# A Helical Minibinder Against the Prefoldin Alpha Subunit

The starting design was a 63-residue minibinder that laid two helices against the alpha subunit of Pneumocystis prefoldin.

Target sequence: MAYIYNEEKINNFKVNSISKDGYVEIEKYKLFITNILQPKLQLLIKEREQLDKTLLEYFKLKSHILQIQNEQLDQIKVMIDIGSSFYVQSKITDTSKVIVSLDCGEIYIEMTHNEALQFIDKKEDILKKRAEMKSNSINKIRAHIFLIHINFETLRKSLA

Starting binder: NDDEEEEAIKIPVIPFLIIVLRIVIKILINSPDPKIRKRARRLIKRLIRQIRRLIREIEKQMQ

The two are predicted to dock like this:
């Protein structure tokens, strides 16, 4: 007890009094991570996942159009899912055209196969750029959380 | 909305690192233990590199 008291008193007086305001100041960054960065990170991850899901649906539609084109199908029954789990069964007596749902889900436009493929390519480009922007934001937030964490650990471990 | 998101993310990390740097400099000046002073000098170098990297990232975004 006495020997611990003397050593701790001397070290605590000099180190704690000098860095105490800084320690209090950096502790609020733990709450910043928990209350601001982590929720924002989770939201961005969910938005990125939705973009990936939409891209997969466009890829599937593109694959179906190419298959119809290559096989020169005269008459087919088609189930089209362009997102939001909406399906339309139709009998197509003219396989040179397809019906495409726009992003709003309320408007359907008849297109030739080449028009639909061009529309899909443009939508994929827009969505891929948006997904890349989300990935960059996610990576930046993760890097900031890591940087704050590693400096907390260094202060705790290396300078104790 | 993207602009607000970007500003919120950038601002807190550099001030945090400056606070940590200030703490470590005070430890370097005031510690009687040479092992702690050696660790503090190494950490100061690392912190300066981290701050310079973040400043370069901000400058790249402004260009």
């Amino acid at each position: 007890m006495a020997y611990i008291y003397n050593e701790e008193k001397i070290n605590n007086f000099k180190v704690n009094s000098i860095s105490k305001d800084g320690y209090v100041e950096i502790e609020k960054y733990k709450l910043f991570i928990t209350n601001i960065l982590q929720p924002k990170l989770q939201l961005l991850i969910k938005e990125r996942e939705q973009l990936d899901k939409t891209l997969l649906e466009y890829f599937k539609l593109k694959s179906h159009i190419l298959q119809i084109q290559n096989e020169q199908l005269d008459q087919i029954k088609v189930m089209i899912d362009i997102g939001s789990s909406f399906y339309v069964q139709s009998k197509i007596t003219d396989t040179s055209k397809v019906i495409v749902s726009l992003d709003c889900g309320e408007i359907y436009i008849e297109m030739t196969h080449n028009e639909a493929l061009q529309f899909i390519d443009k939508k994929e480009d827009i969505l891929k750029k948006r997904a890349e922007m989300k990935s960059n934001s996610i990576n930046k937030i993760r890097a900031h959380i890591f940087l704050i964490h590693i400096n907390f650990e260094t202060l705790r471990k290396s300078l104790a | 909305n993207d602009d607000e998101e970007e500003e919120a993310i950038k601002i807190p990390v550099i001030p945090f690192l400056i606070i940590v740097l200030r703490i470590v400099i005070k430890i370097l000046i005031n510690s009687p233990d040479p092992k702690i002073r050696k660790r503090a000098r190494r950490l100061i170098k690392r912190l300066i590199r981290q701050i310079r990297r973040l400043i370069r990232e901000i400058e790249k975004q402004m260009q």

Binder helix 1 presented a hydrophobic stripe, including F16, I19, V20 and I23, to two helical stretches of the target, one around I26 and Y29 and the other running from I141 to L159. Helix 2 added hydrogen bonds to the target's N151, T154 and S158. All structures and binding changes described here were computed, and none was observed experimentally.

## The hydrophobic stripe of helix 1

The first mutant changed I to A at position 23 and V to E at position 24. Binder I23 had rested on the target's G22 and I26, and V24 on its L159. The mutant's affinity was estimated to be far lower than that of the starting design, which remained the running best. No reliable bound arrangement emerged. Shrinking one hydrophobic side chain and charging its neighbour probably spoiled the stripe, though either could have been responsible.

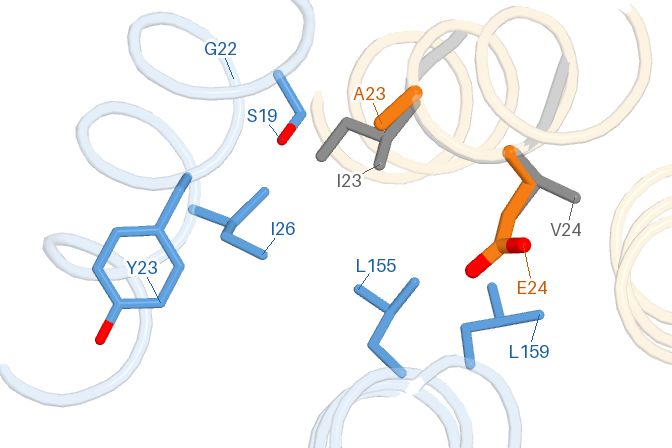
I to A at position 23 and V to E at position 24, overlaid on the earlier pose near target G22, I26 and L159, with old side chains gray, new ones orange and target residues blue. Each close-up shows one of several predicted models, with close polar atoms joined by dashes; the text follows the consensus of the predictions, so the two can differ.

Next came I to L at position 9 and K to R at position 26. Binder I9 had touched the target's I141 and H144, while K26 grazed its I18. The predicted effect on binding was neutral, and neither mutation was kept. The leucine retained only I141, and the arginine formed a salt bridge with target D21. Exposed salt bridges often earn little, because water already satisfies both charges.

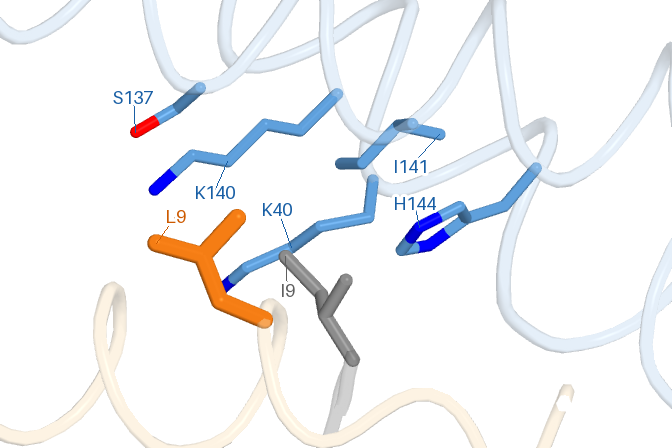
I to L at position 9, with target K40, I141 and H144.

## Helix 2 and the target's C-terminus

Two mutations followed in helix 2: I to K at position 36 and L to F at position 43. Binder I36 had only brushed the target's L159, and L43 lay against its T154. This mutant was predicted to bind better and became the running best. The lysine hydrogen-bonded to the backbone of target L159 and A160, while the phenylalanine spread across N151, T154, L155 and L159. The broad ring plausibly covered surface that leucine could not reach.

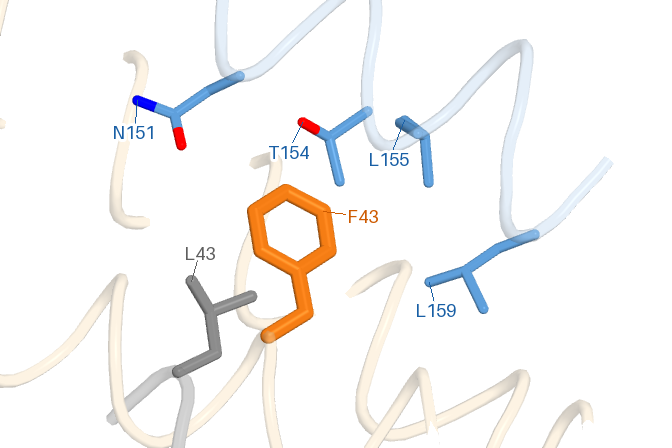
L to F at position 43, with target N151, T154, L155 and L159.

The next mutant carried I to R at position 29 and K to T at position 36. Binder I29 had no lasting contact with the target, whereas K36 made the backbone hydrogen bonds just described. The prediction was no change in binding, so the running best stood. Neither new residue engaged the target. Since the lysine's bonds appeared dispensable, F43 was the likelier source of the preceding gain.

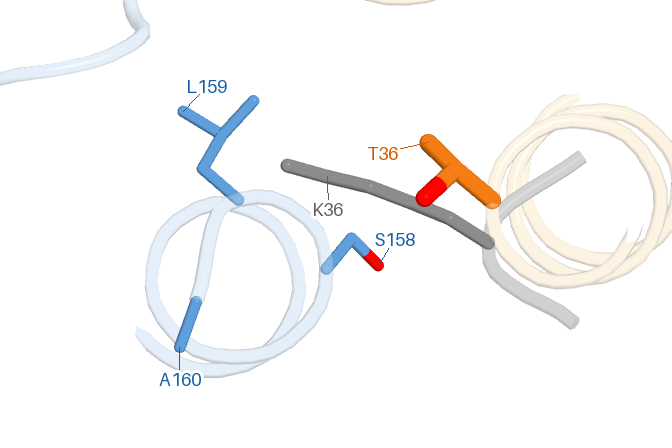
K to T at position 36, with target S158, L159 and A160.

## Along the two helices

Helix 1 then received E to W at position 5, I to S at position 9 and F to V at position 16. Binder E5 had skimmed target K40, I9 touched I141, and F16 sat among I26, Y29, I148 and N151. Affinity was estimated to be close to that of the running best, which was retained. The tryptophan lay on the target's K40, L43 and L44, the serine kept I141, and the valine reached Y29, I148 and F152. Either the ring at position 16 was dispensable or the tryptophan offset its loss.

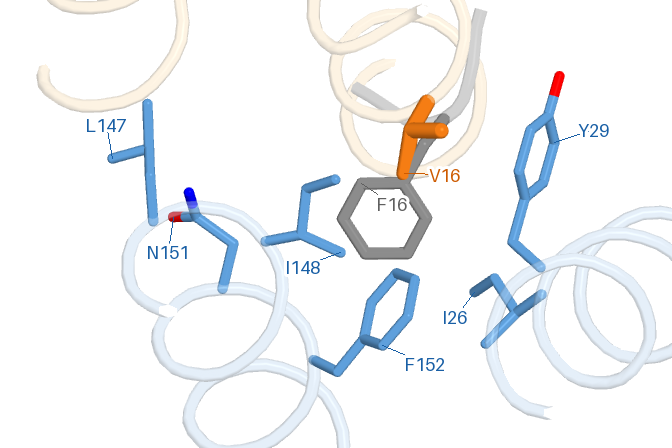
F to V at position 16, with target I26, Y29, I148 and F152.

Another mutant combined E to P at position 6, Q to Y at position 50 and R to F at position 52. Binder E6 had formed a salt bridge with target K140, Q50 touched L147 and hydrogen-bonded to N151, and R52 had no steady partner. The computed effect was a large reduction in binding, and the mutant, which lacked a credible pose, was dropped. Proline may have disturbed the helix, or tyrosine may have fitted poorly where glutamine had bonded.

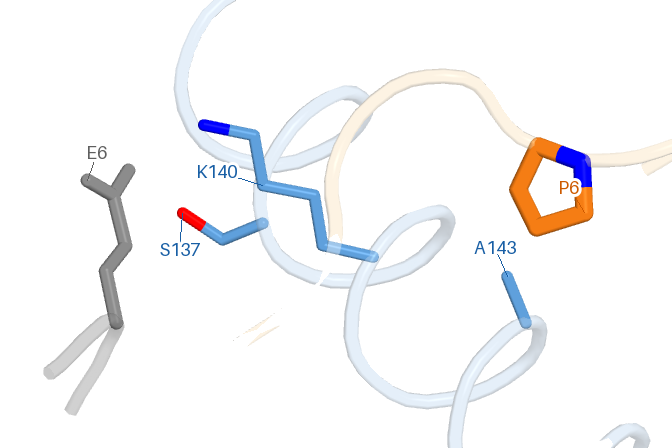
E to P at position 6, overlaid on the earlier pose near target S137, K140 and A143.

The next pair was E to Y at position 5 and K to F at position 26, whose old side chains had grazed target K40 and touched target I18, respectively. The mutant was expected to bind about as well as the running best and was not adopted. The tyrosine met the target's K40 and I141, and the phenylalanine its V15 and S19. Added aromatic contact at these edges apparently counted for little.

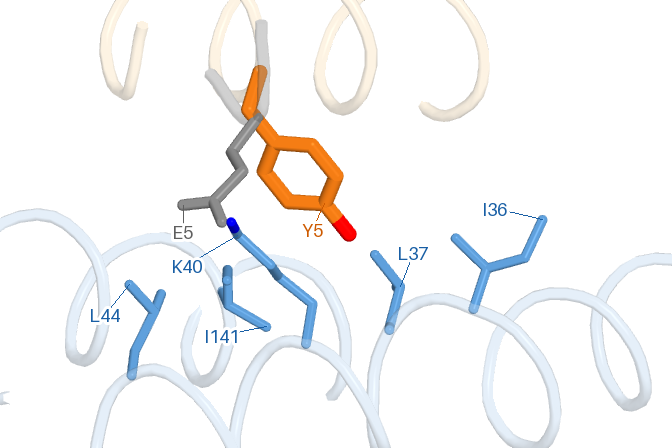
E to Y at position 5, with target L37, K40 and I141.

Then I to V at position 19 was paired with F to L at position 43. Binder I19 had lain on the target's E25 and I26, and F43 on its N151, T154, L155 and L159. The prediction was a much worse binder with no dependable pose, and the running best stayed. The starting design had docked with leucine at position 43, so trimming position 19 probably contributed, perhaps by loosening both helices at once.

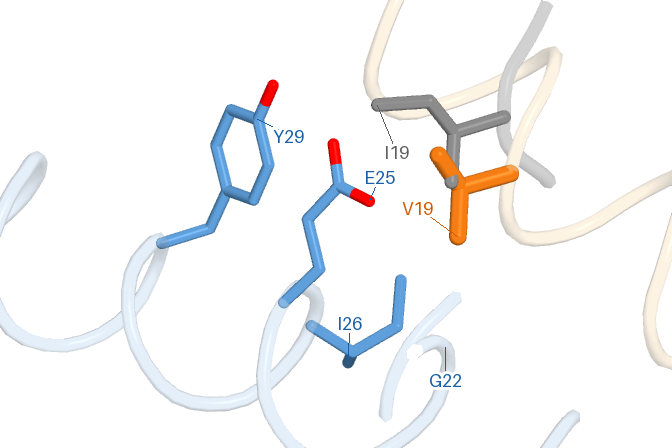
I to V at position 19, with target G22, E25, I26 and Y29.

Three mutations came next: L to F at position 17, K to R at position 26 and I to L at position 27. The old residues had touched the target's N151, I18 and L159, respectively. Affinity was estimated to be far lower than that of the running best, and all three were discarded. The binder could not be placed with confidence. Arginine at position 26 had been tolerated earlier, so suspicion fell on the other two, particularly the bulkier ring at position 17.

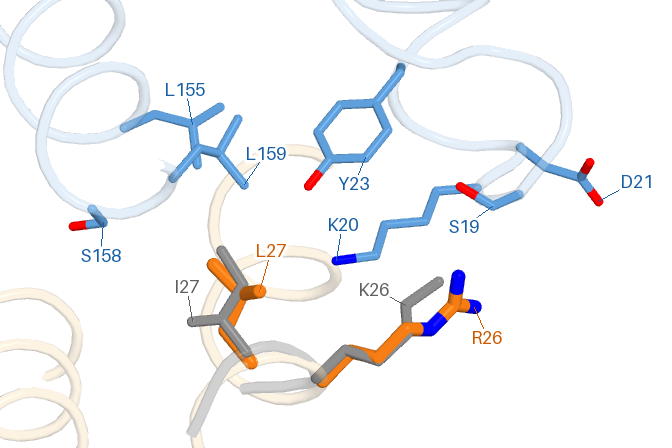
K to R at position 26 and I to L at position 27, with target D21, S158 and L159.

## The rim of the interface

The following mutant changed P to Q at position 15 and R to D at position 22. Binder P15 had lightly touched target Y29, and R22 formed a salt bridge with target E25. The predicted effect was an improvement, making this the running best. The glutamine still only brushed Y29, the aspartate had no steady partner, and the pose shifted, bringing binder F16 onto target F152. These contacts did not readily explain the gain, although removing a proline may have let helix 1 settle differently.

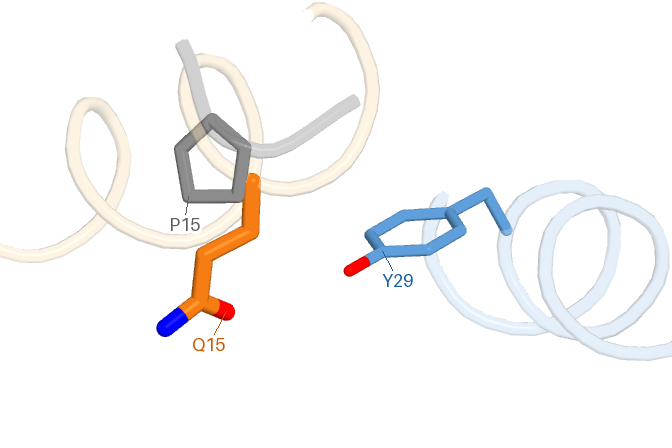
P to Q at position 15, with target Y29.

Next were D to E at position 2 and K to R at position 38. Binder D2 had made a salt bridge with target K134 while sitting near the like-charged E47, and K38 had no regular contact. The mutant was modelled as binding about as well, and the running best was unchanged. Both mutations preserved charge and left the contacts as they were, which probably explained the result.

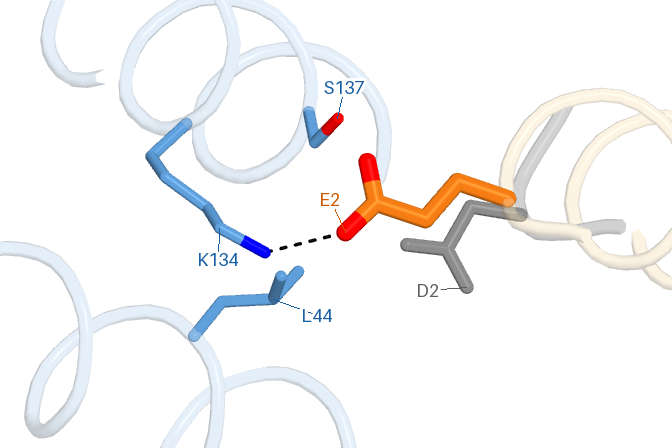
D to E at position 2, with target L44, K134 and S137.

## Where the helices meet Y29 and L155

One mutant joined E to R at position 6, Q to E at position 15 and F to H at position 43. Binder E6 had skimmed the target's K140 and H144, Q15 brushed Y29, and F43 covered T154 and L155. The forecast was a far worse binder, with no trustworthy pose, and it was set aside. Histidine is more polar than phenylalanine and may have suited target L155 poorly, though the altered charges could also have mattered.

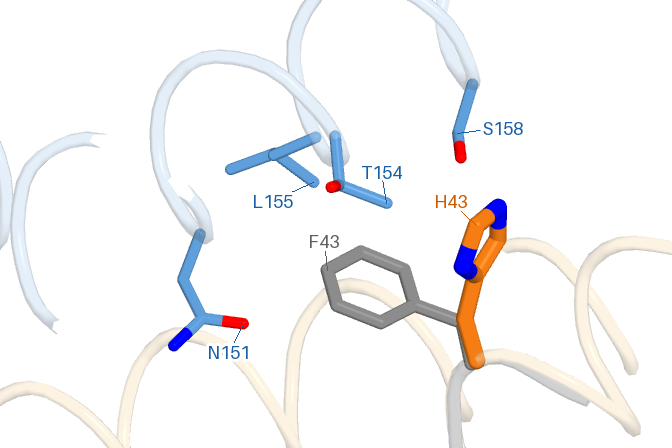
F to H at position 43, overlaid on the earlier pose near target N151, T154 and L155.

The next changed F to I at position 16 and I to A at position 19. Binder F16 had nestled among the target's I26, Y29, I148, N151 and F152, and I19 lay across G22, E25 and I26. Estimated affinity was far lower than that of the running best, which was kept. No convincing complex formed. Valine had been tolerated at position 16 in another context, so shrinking position 19 again looked the likelier cause.

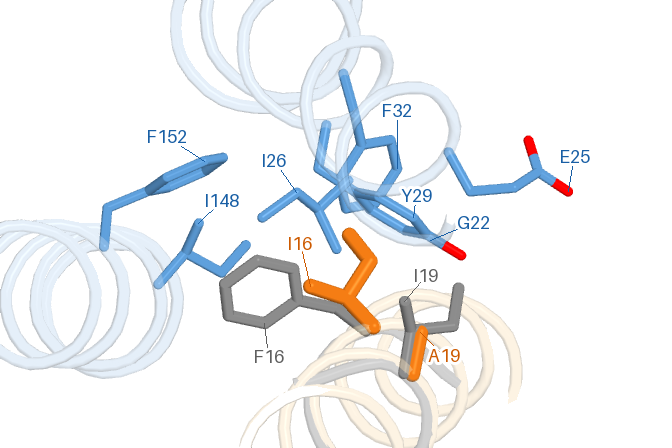
F to I at position 16 and I to A at position 19, overlaid on the earlier pose near target I26, Y29 and F152.

Helix 2 then took K to S at position 36, F to Y at position 43 and L to Q at position 54. Binder K36 had grazed the target's last residues, F43 covered T154 and L155, and L54 skimmed H144 and L147. The computed effect was a large reduction in binding, without a settled pose, so nothing was carried forward. Burying the tyrosine hydroxyl may have been costly, or glutamine at position 54 may have weakened the binder's own packing.

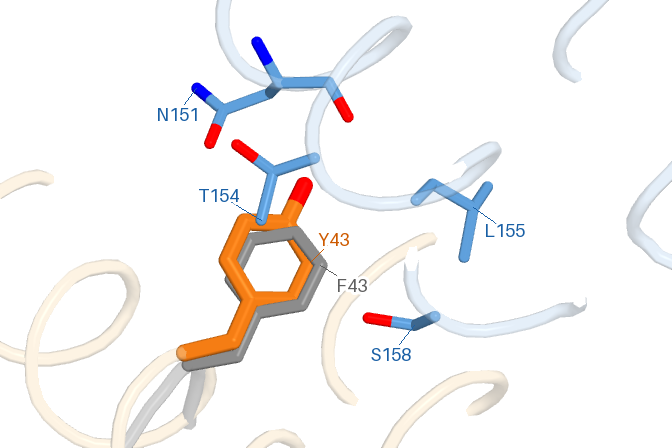
F to Y at position 43, overlaid on the earlier pose near target N151, T154 and L155.

Another set comprised P to V at position 12, I to F at position 19 and I to L at position 27. Binder P12 had touched target F32, I19 lay on G22, E25 and I26, and I27 met L159. This mutant was predicted to bind better and became the running best. Each new residue kept those partners, with the valine and phenylalanine adding target Y29 and the leucine adding S158. Glycine leaves a hollow on a helix, so target G22 plausibly made room for the ring, though no mutation was tested alone. Leucine's acceptance here also pointed to position 17 in the earlier mutant that carried both.

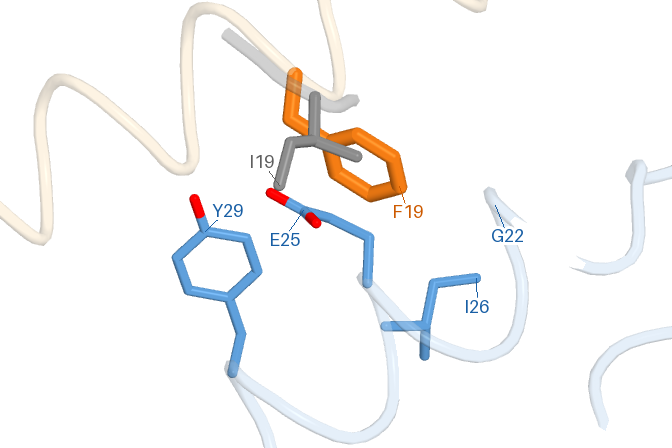
I to F at position 19, with target G22, E25, I26 and Y29.

## Charged side chains around the interface

Near the binder's N-terminus came E to V at position 5 and E to D at position 6. Binder E5 had formed a salt bridge with target K40, and E6 rested against target K140. The prediction was no change in binding, and both glutamates stayed. The replacements merely grazed K40, suggesting that these peripheral contacts contributed little.

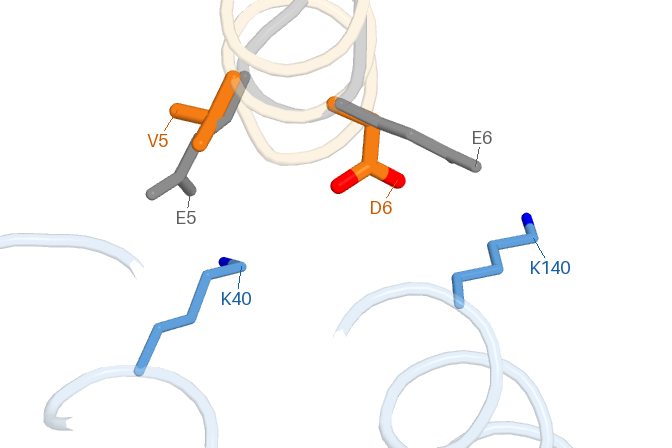
E to V at position 5 and E to D at position 6, with target K40 and K140.

The next mutant carried V to I at position 12, L to R at position 17 and R to M at position 46. Binder V12 had touched the target's Y29 and F32, L17 skimmed L147 and N151, and R46 hydrogen-bonded to N151 and T154. Affinity was estimated to be far lower than that of the running best, and the mutant was dropped. The isoleucine kept valine's partners and the arginine lay against target N151, but the methionine made no steady contact. Binder F19 also lost target Y29. The missing hydrogen bonds, or a charge beside the hydrophobic stripe, probably did the damage.

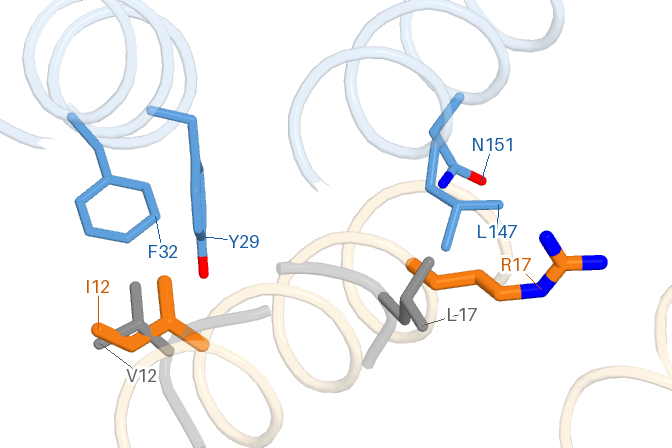
V to I at position 12 and L to R at position 17, with target Y29, F32, L147 and N151.

Then came F to E at position 19, K to G at position 26 and R to E at position 46. Binder F19 had covered the target's G22, E25, I26 and Y29, K26 had no stable contact, and R46 bonded to N151 and T154. The predicted effect was a large reduction in binding, and the running best stood. No reliable pose was found. Glutamate at position 19 would have faced a largely nonpolar patch beside target E25, although losing R46 or putting glycine in a helix could also have hurt.

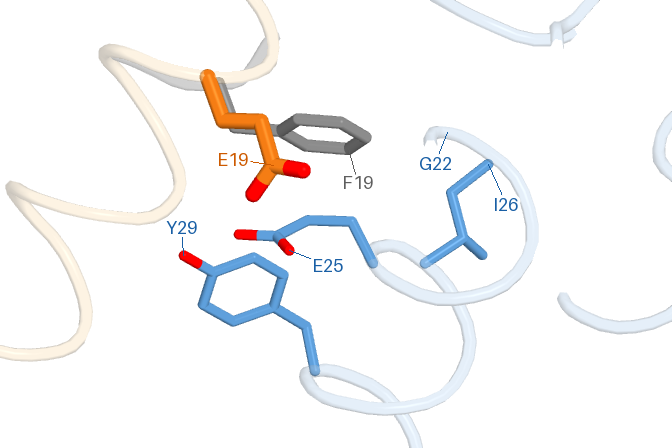
F to E at position 19, overlaid on the earlier pose near target G22, E25, I26 and Y29.

## What this target wants from a binder

The best design overall carried V12, Q15, F19, D22, L27, K36 and F43. It had a confidently modelled interface and was predicted to bind far better than the starting design.

Final binder: NDDEEEEAIKIVVIQFLIFVLDIVIKLLINSPDPKKRKRARRFIKRLIRQIRRLIREIEKQMQ

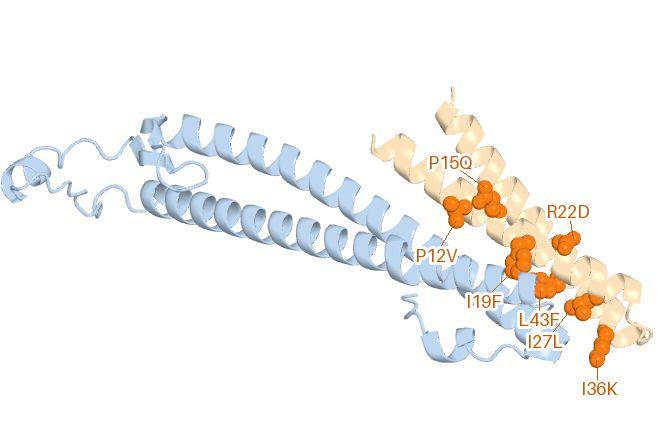
The final complex, with the target pale blue, the binder pale orange and side chains that differ from the start as orange spheres.

Because mutations always came in groups, each preference is an inference. The predictions favored phenylalanine at binder position 19, over the target's G22, I26 and Y29, and at position 43, over its T154 and L155. They favored a continuous hydrophobic stripe through binder positions 12, 16, 20, 23 and 27, with some latitude in size at position 16. Helix 2 did best with hydrogen-bonding side chains, R46 and Q50, facing the target's N151 and T154.

The predictions disfavored mutants with smaller or charged residues at binder position 19, more polar rings at 43, phenylalanine or arginine at 17, no arginine at 46, or alanine and glutamate together at 23 and 24. Both starting prolines, at 12 and 15, were replaced in mutants predicted to bind better. Extra salt bridges and aromatic contacts at the rim brought no predicted gain, so the predictions favored filling the central hydrophobic surface while preserving the hydrogen bonds beside it.